The target is a bacterial phycobilisome protein.

Target sequence (residues named without a prefix): MLQSSQLQTLRSRYLQLTNQTLPDLAKTRAFSVRFNHCFQRIILDNLFQTCWYEALESKTPAYQQLSTSQLEAAIDLAEAIIEQPDEYLNQLNDNSLRWRGHKN

Starting antibody Fv (heavy chain H: and light chain L:, each numbered sequentially): VH: QVQLVESGGGVVKPGGSLRVSCVVSGFIFSEYYMHWVRQAPGKGLEWVSSIGLFGEETNYAESVKGRFTISRDNAKNSLYLQMNSLRAEDTAVYYCARLGDESYNIDALDPWGQGTLVTVSS VL: QAVVTQPPSVSGAPGQRVIISCTGSGSNIGARDYVHWYQQLPGTAPKLLIYGNNKRPSGVPDRFSGSKSGTSASLAITGLQAEDEADYYCQSIDGNLQAVFGGGTKLTVL

Here is the predicted structure of the unmutated complex.
Amino acid sequence: MLQSSQLQTLRSRYLQLTNQTLPDLAKTRAFSVRFNHCFQRIILDNLFQTCWYEALESKTPAYQQLSTSQLEAAIDLAEAIIEQPDEYLNQLNDNSLRWRGHKN
Amino acid sequence: QVQLVESGGGVVKPGGSLRVSCVVSGFIFSEYYMHWVRQAPGKGLEWVSSIGLFGEETNYAESVKGRFTISRDNAKNSLYLQMNSLRAEDTAVYYCARLGDESYNIDALDPWGQGTLVTVSS
Amino acid sequence: QAVVTQPPSVSGAPGQRVIISCTGSGSNIGARDYVHWYQQLPGTAPKLLIYGNNKRPSGVPDRFSGSKSGTSASLAITGLQAEDEADYYCQSIDGNLQAVFGGGTKLTVL
């Protein structure tokens, strides 16, 4: 079905950005995190403006639970991290850590 | 309270198979990468394997690649290590460990289980 | 091959200060890599002692401290006590982002 194919394409793009592109950039950029799951946490928490497991089922991969519009927004966040100065990612990480009780 | 409890260790002959398990509680299991680390008697710590949040990403030490399989069942809060074609040099205490908090200073293993002994002996 | 090197043993008398080094070679322990330290008391599982080069988890006494400079890290123990007698391991990652442990250092309290 058209929505199923679009959904799978968006999921693949999101995973490419978070598993490959962003970790590769972290080798040279002054990001406060380096690993795929850290970028996924940062993007998802900022998408929901809280710990993402408060909005989604925690026992299922988050990317499988997002709508097409939510995946588009997550991809937009990932692309903004690439395009903006390093401080943009670091601010998003500060937001995530604050929502999780690890930072003021 | 956070707990990791390993089980399934025992004595097995070379070439045999054994599956060790780690049951966790006190945290949201699917948020954390999990690791197996082993320690041969009187020796240091040796990293064995790691697994991503939902089992999609697995990594192995070269010494165990092709023989060991890490897996997890998030519904059961359980981590597994299937060990095949066992050799004498696989004799060790096997610890499960959680990759620590996602804060700035990540990649530390905290906490560790108490370990389960696997002995490969004729 | 990535290698992380620790002295095999160190010793000190009660009340003294000891330092355990952790030095990387190859592609490990780079400028952006963190070093973590574990204490393993005899007959027990390892316990996280220092993370992120220099931070202490709750419950770890402040006489344990960590530092890092370039490709080398250090664990300092001041006010040495008998219960500090243990094996100490540093840990970082290799070029494939896989955990790498140092060989371990046995601390003997004289």

Every structure and binding outcome described here was computed rather than measured.

## Step 1: H:E102D

H:E102, in CDR-H3, only grazed target C38. The H:E102D variant was expected to bind more tightly than the starting design, and it became the running best. The aspartate lay against V33, F35 and C38, hydrogen-bonded to the backbone of R34 and F35, and formed a salt bridge with R34. The shorter side chain may have placed its charge better in this pose.

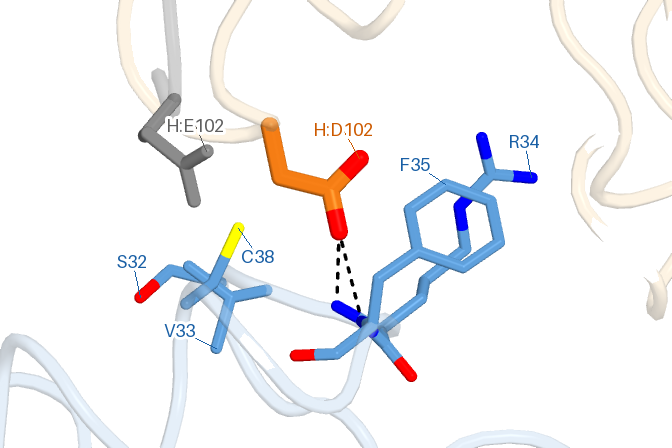
H:E102D near target S32, V33, R34, F35 and C38, with the old binder overlaid on the new pose (old side chain gray, new orange, target blue). Here and below, any dashes link polar atoms that lie close in one sampled model; the description keeps to bonds found in a majority of the models.

## Step 2: H:Y33N + H:L53N

H:Y33 in CDR-H1 hydrogen-bonded to N36 and rested on H37, which H:L53 in CDR-H2 just brushed. In short, predicted binding was far better, and both mutations were kept. Each asparagine touched H37 and hydrogen-bonded to N36. H:N53 also bonded to Q40, and the backbones of H:N33 and H:E31 to H37. Compact amides, which both donate and accept hydrogen bonds, probably suited this polar patch.

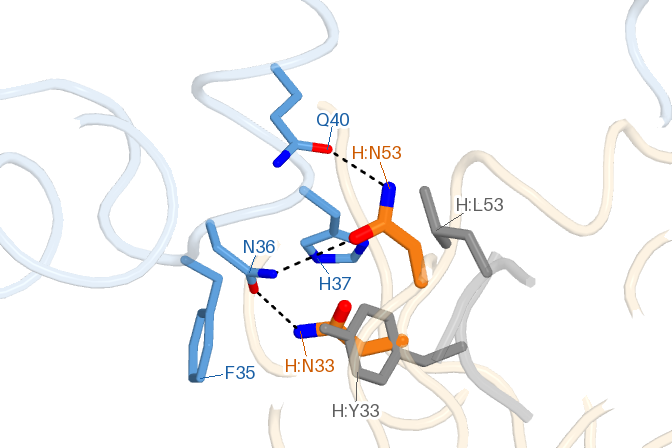
H:Y33N + H:L53N with target F35, N36, H37 and Q40.

## Step 3: H:E56D + L:R32G

H:E56 in CDR-H2 hydrogen-bonded to Y63. L:R32 in CDR-L1 bonded to the backbone of A26 and R29, and through its own backbone to R34. The computed effect was strongly unfavorable, so the running best stood. The pose shifted, H:D56 met P61, L:G32 kept only the bond to R34, and H:I28 left W52, Y53 and S58. Either shortened side chain could have removed an anchor.

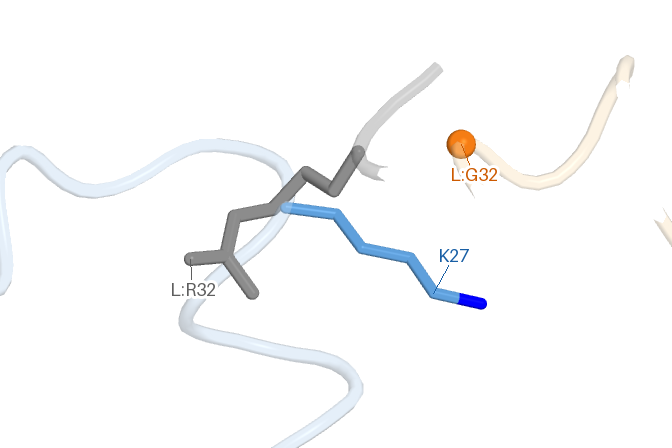
L:R32G near target K27, with the old binder overlaid on the new pose.

## Step 4: H:N53S

H:N53 linked N36 and Q40 by hydrogen bonds while leaning on H37. Serine was predicted to destabilize binding greatly and was dropped. It only skimmed H37 and Q40, presumably too short to span the patch. Polarity alone seemed insufficient here.

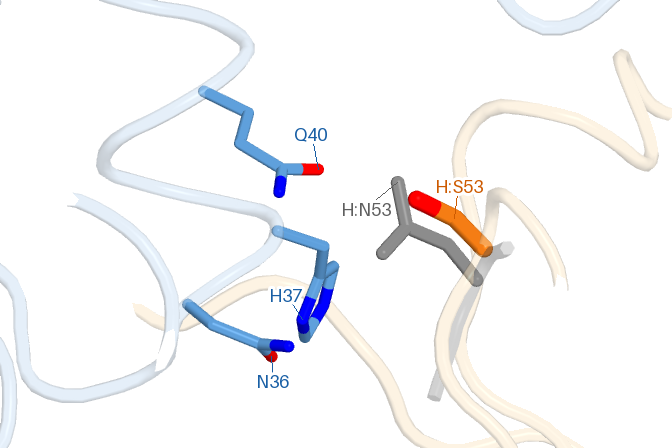
H:N53S with target N36, H37 and Q40.

## Step 5: H:D102G + L:Y34K

In the running best, H:D102 now only grazed target L97 and H102, and L:Y34 in CDR-L1 had no lasting contact. One would expect this variant to bind far more weakly, and it was set aside. H:G102 made no stable contact, and L:K34 brushed R34. Glycine may have loosened CDR-H3, or lysine may have been repelled by the arginine.

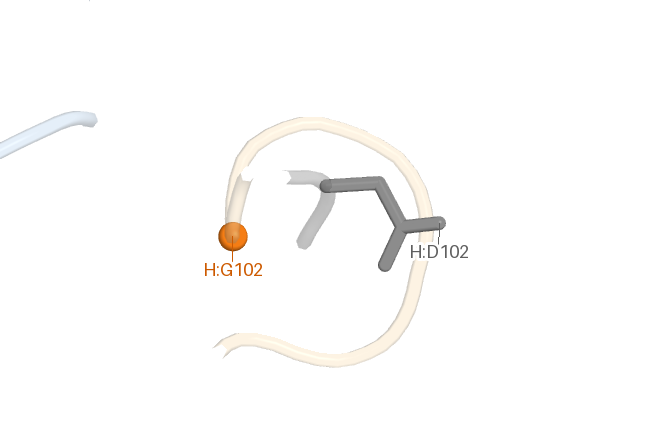
H:D102G, with the old binder overlaid on the new pose and no target residue close enough to draw.

## Step 6: H:Y32Q + H:F54K

H:Y32 in CDR-H1 lightly touched H37, while H:F54 in CDR-H2 nestled among L15, Q40, P61 and Y63. Put briefly, modelled binding was far worse, and neither mutation was kept. The variant could not be placed reliably, so its contacts were unknown. Putting a charge into a largely nonpolar pocket was one plausible cause.

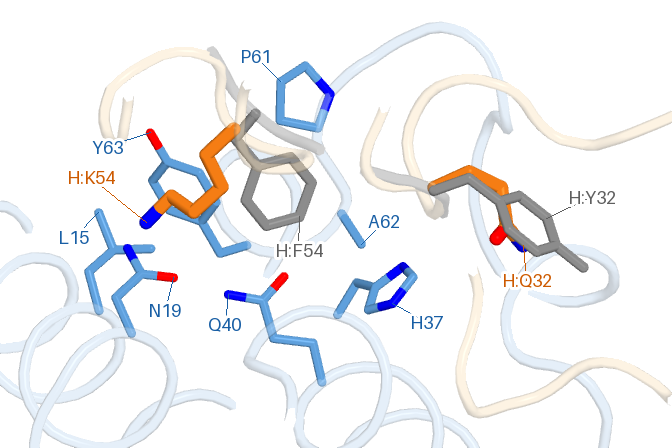
H:Y32Q + H:F54K overlaid on the earlier pose, with target L15, N19, H37, Q40, P61, A62 and Y63.

## Step 7: H:N33H + H:L99F

H:N33 engaged N36 and H37, and H:L99 in CDR-H3 lay against F35 and H37. The predicted effect was very unfavorable, leaving the running best unchanged. Both rings kept those partners, but backbone hydrogen bonds from H:E31 to H37 and from L:R32 to R34 disappeared. The added bulk may have strained the fit.

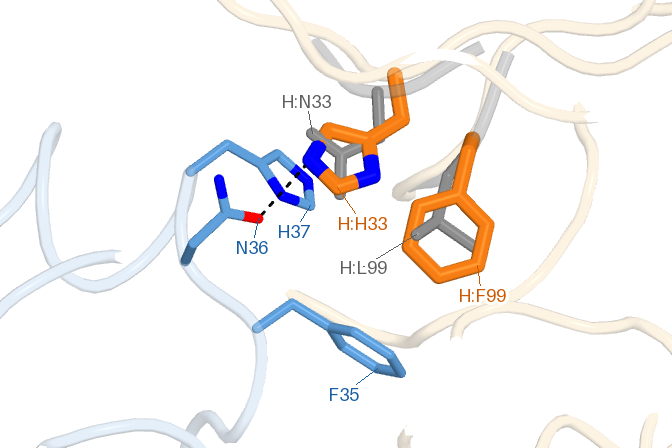
H:N33H + H:L99F with target F35, N36 and H37.

## Step 8: H:G52T

H:G52 in CDR-H2 sat at the edge of N36. The computed verdict was a large destabilization of binding, and glycine stayed. Threonine likewise only grazed N36, while the backbones of H:E31 and H:N33 lost their bonds to H37. A branched side chain may have distorted the neighboring loops.

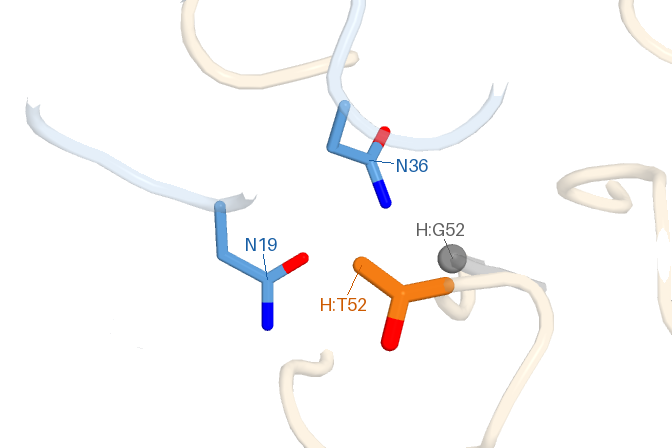
H:G52T with target N19 and N36.

## Step 9: H:D102E + L:L97K

H:D102 skimmed target L97 and H102, while L:L97 in CDR-L3 rested on F35. The variant was expected to bind more weakly than the running best and was discarded. H:E102 touched V33, R34 and F35 and bonded to the R34 backbone, but L:K97 left F35 and merely brushed K27. Lost nonpolar packing, the reversal of step 1, or both could have been responsible.

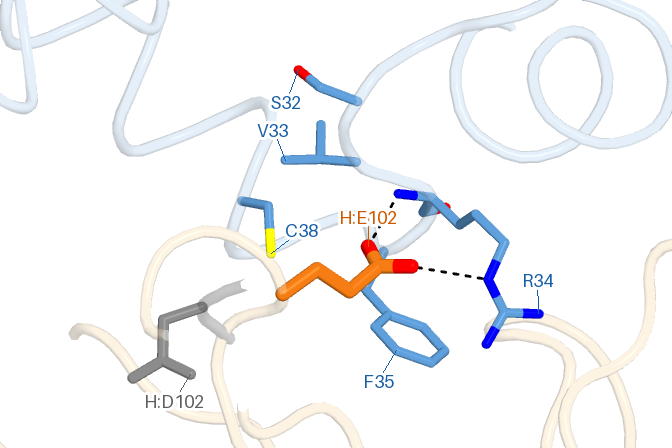
H:D102E near target S32, V33, R34, F35 and C38, with the old binder overlaid on the new pose.

## Step 10: H:G100D

H:G100 in CDR-H3 scarcely reached H37. The prediction came down to two words, far worse, and the mutation was dropped. Aspartate found no lasting partner. The contacts did not explain so large a loss, though the loop may have needed glycine's flexibility.

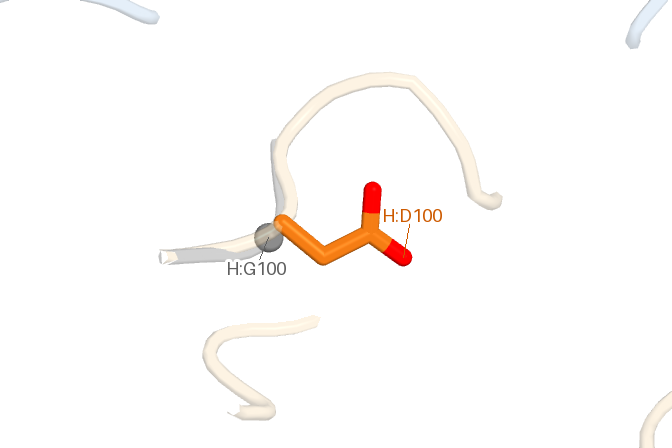
H:G100D, with no target residue close enough to draw.

## Step 11: H:I106L

H:I106 in CDR-H3 made glancing contact with S32 and V33. The predicted effect on binding was essentially null, and isoleucine remained. Leucine had no persistent target contact, suggesting that these light touches mattered little.

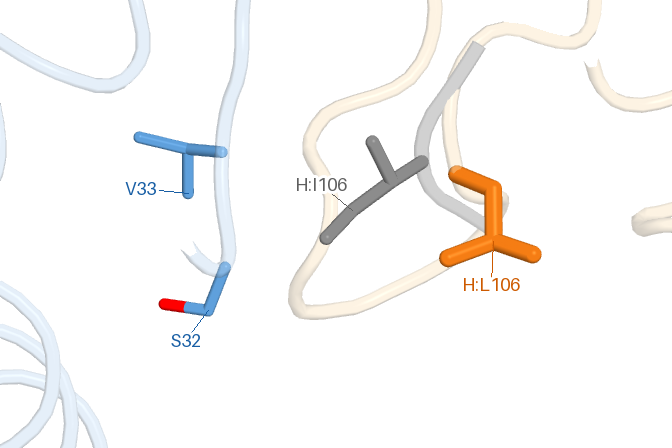
H:I106L with target S32 and V33.

## Step 12: H:F54Y + H:E56L

H:F54 occupied the pocket of L15, Q40, P61 and Y63, and H:E56 hydrogen-bonded to Y63. The pair was computed to stabilize binding and joined the running best. H:Y54 kept the pocket contacts, H:L56 settled against L15, and H:E57 gained a hydrogen bond to N19. Extra nonpolar cover beside a retained aromatic ring may have helped, but neither mutation was tested alone.

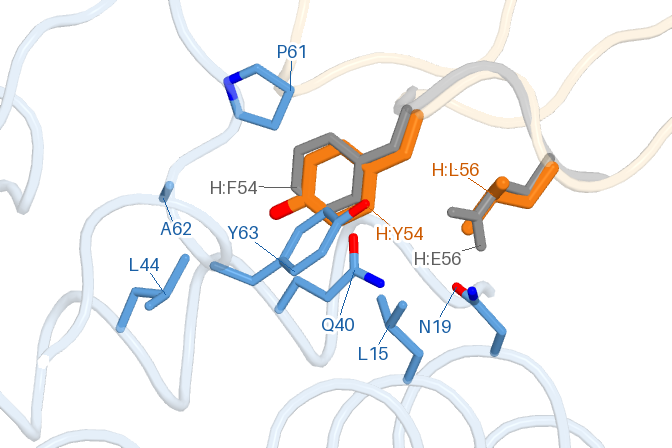
H:F54Y + H:E56L with target L15, N19, Q40, L44, P61, A62 and Y63.

## Step 13: H:G100S + L:Y34M

H:G100 still grazed H37, and L:Y34 now lay against R34. One would expect weaker binding from this variant, which was not kept. Serine added no contact, and methionine only brushed R34. Losing the ring against arginine may have hurt, as may replacing the glycine, in line with step 10.

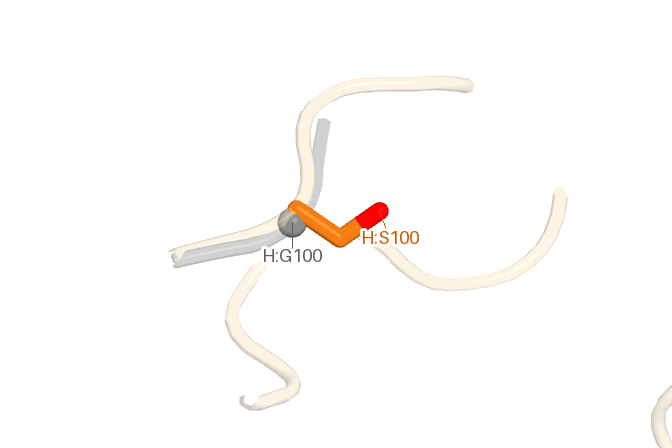
H:G100S, with no target residue near enough to show.

## Step 14: H:L99V + H:D107V

In CDR-H3, H:L99 touched F35 and H37, and H:D107 touched F35. In sum, predicted binding was much worse, so both original residues stayed. H:V107 still met F35, but H:V99 lost it and hardly reached H37, and H:S30 lost its bond to the S58 backbone. Valine may have been too short at H:99, though the lost charge at H:107 could also have mattered.

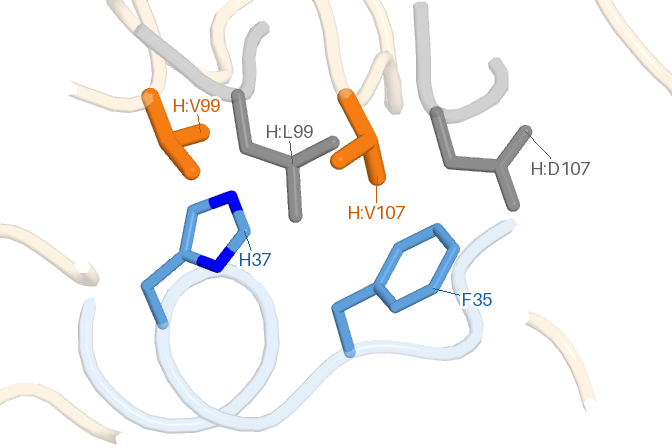
H:L99V + H:D107V with target F35 and H37.

## Step 15: H:I28T + L:R32L

H:I28 in CDR-H1 lay across W52, Y53 and S58, while L:R32 now only skimmed R34. The modelled effect was highly unfavorable, and the running best held. H:T28 kept W52 and Y53 but lost S58, and the L:L32 backbone bonded to R34. Smaller, polar threonine perhaps suited the aromatic patch less, but these modest changes did not explain the size of the drop.

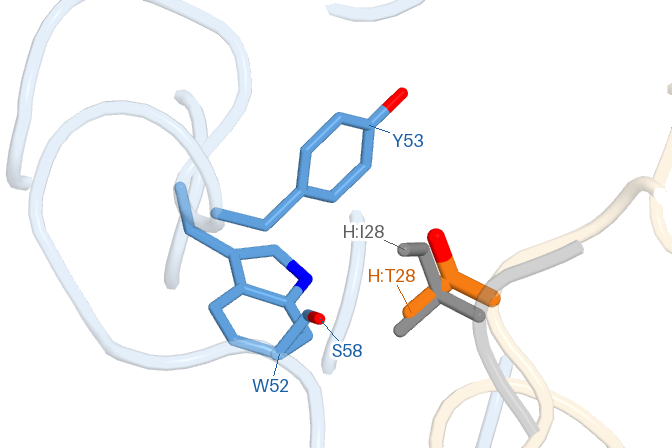
H:I28T with target W52, Y53 and S58.

## Step 16: H:N53L + H:D107E

H:N53 hydrogen-bonded to N36 and Q40 and touched H37, while H:D107 rested on F35. The pair was predicted to destabilize binding and was rejected. H:L53 touched H37 and Q40 without hydrogen bonds, while H:E107 kept F35, reached C38 and bonded to the R34 backbone. Given step 4, losing the amide probably outweighed the new contacts.

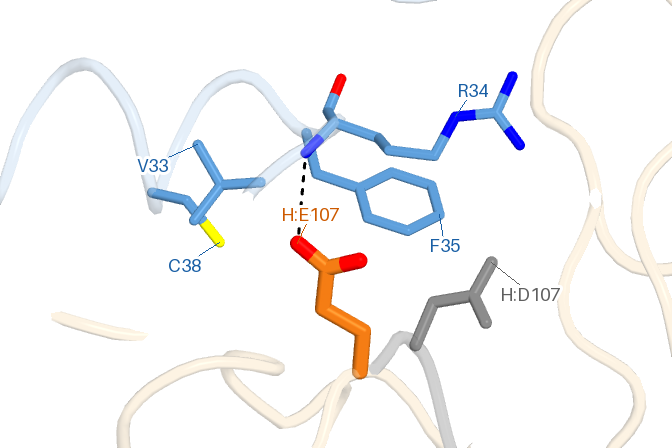
H:D107E with target V33, R34, F35 and C38.

## The resulting design

The overall best came from step 12. It carried H:Y33N + H:L53N + H:F54Y + H:E56L + H:E102D and was predicted to bind far better than the start.

Final sequence: VH: QVQLVESGGGVVKPGGSLRVSCVVSGFIFSEYNMHWVRQAPGKGLEWVSSIGNYGLETNYAESVKGRFTISRDNAKNSLYLQMNSLRAEDTAVYYCARLGDDSYNIDALDPWGQGTLVTVSS VL: QAVVTQPPSVSGAPGQRVIISCTGSGSNIGARDYVHWYQQLPGTAPKLLIYGNNKRPSGVPDRFSGSKSGTSASLAITGLQAEDEADYYCQSIDGNLQAVFGGGTKLTVL

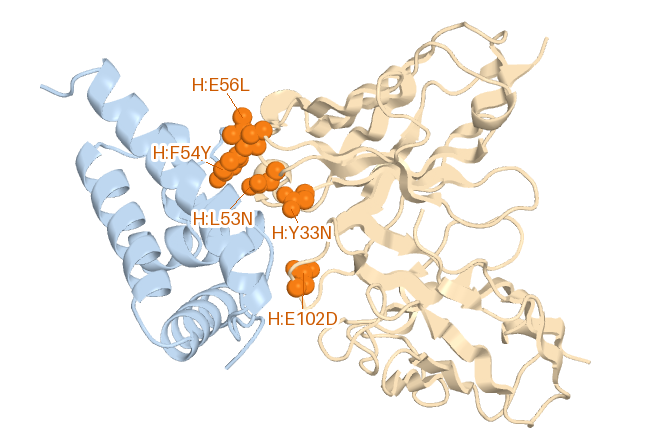
The final complex, with the target pale blue, the binder pale orange and the mutated side chains as orange spheres.

The predictions favored compact amides facing target N36, H37 and Q40, at H:33 and most clearly at H:53. They favored an aromatic ring at H:54 in the pocket of L15, P61 and Y63, with leucine beside it at H:56. Aspartate was preferred at H:102, although its early contacts did not persist.

The favored interface also kept medium-sized nonpolar side chains, with H:I28 on W52 and Y53 and H:L99 on F35 and H37. Acidic H:E31 and H:D101 paired with R100 and R41, while L:Y34 lay on R34 and H:Y104 on target L97 and H102.

The predictions argued against replacing H:G52 or H:G100, despite their sparse contacts, and against shortening H:N53. With less certainty, because the mutations came in pairs, they also disfavored resizing H:L99, replacing L:R32, and placing lysine at H:54, L:34 or L:97.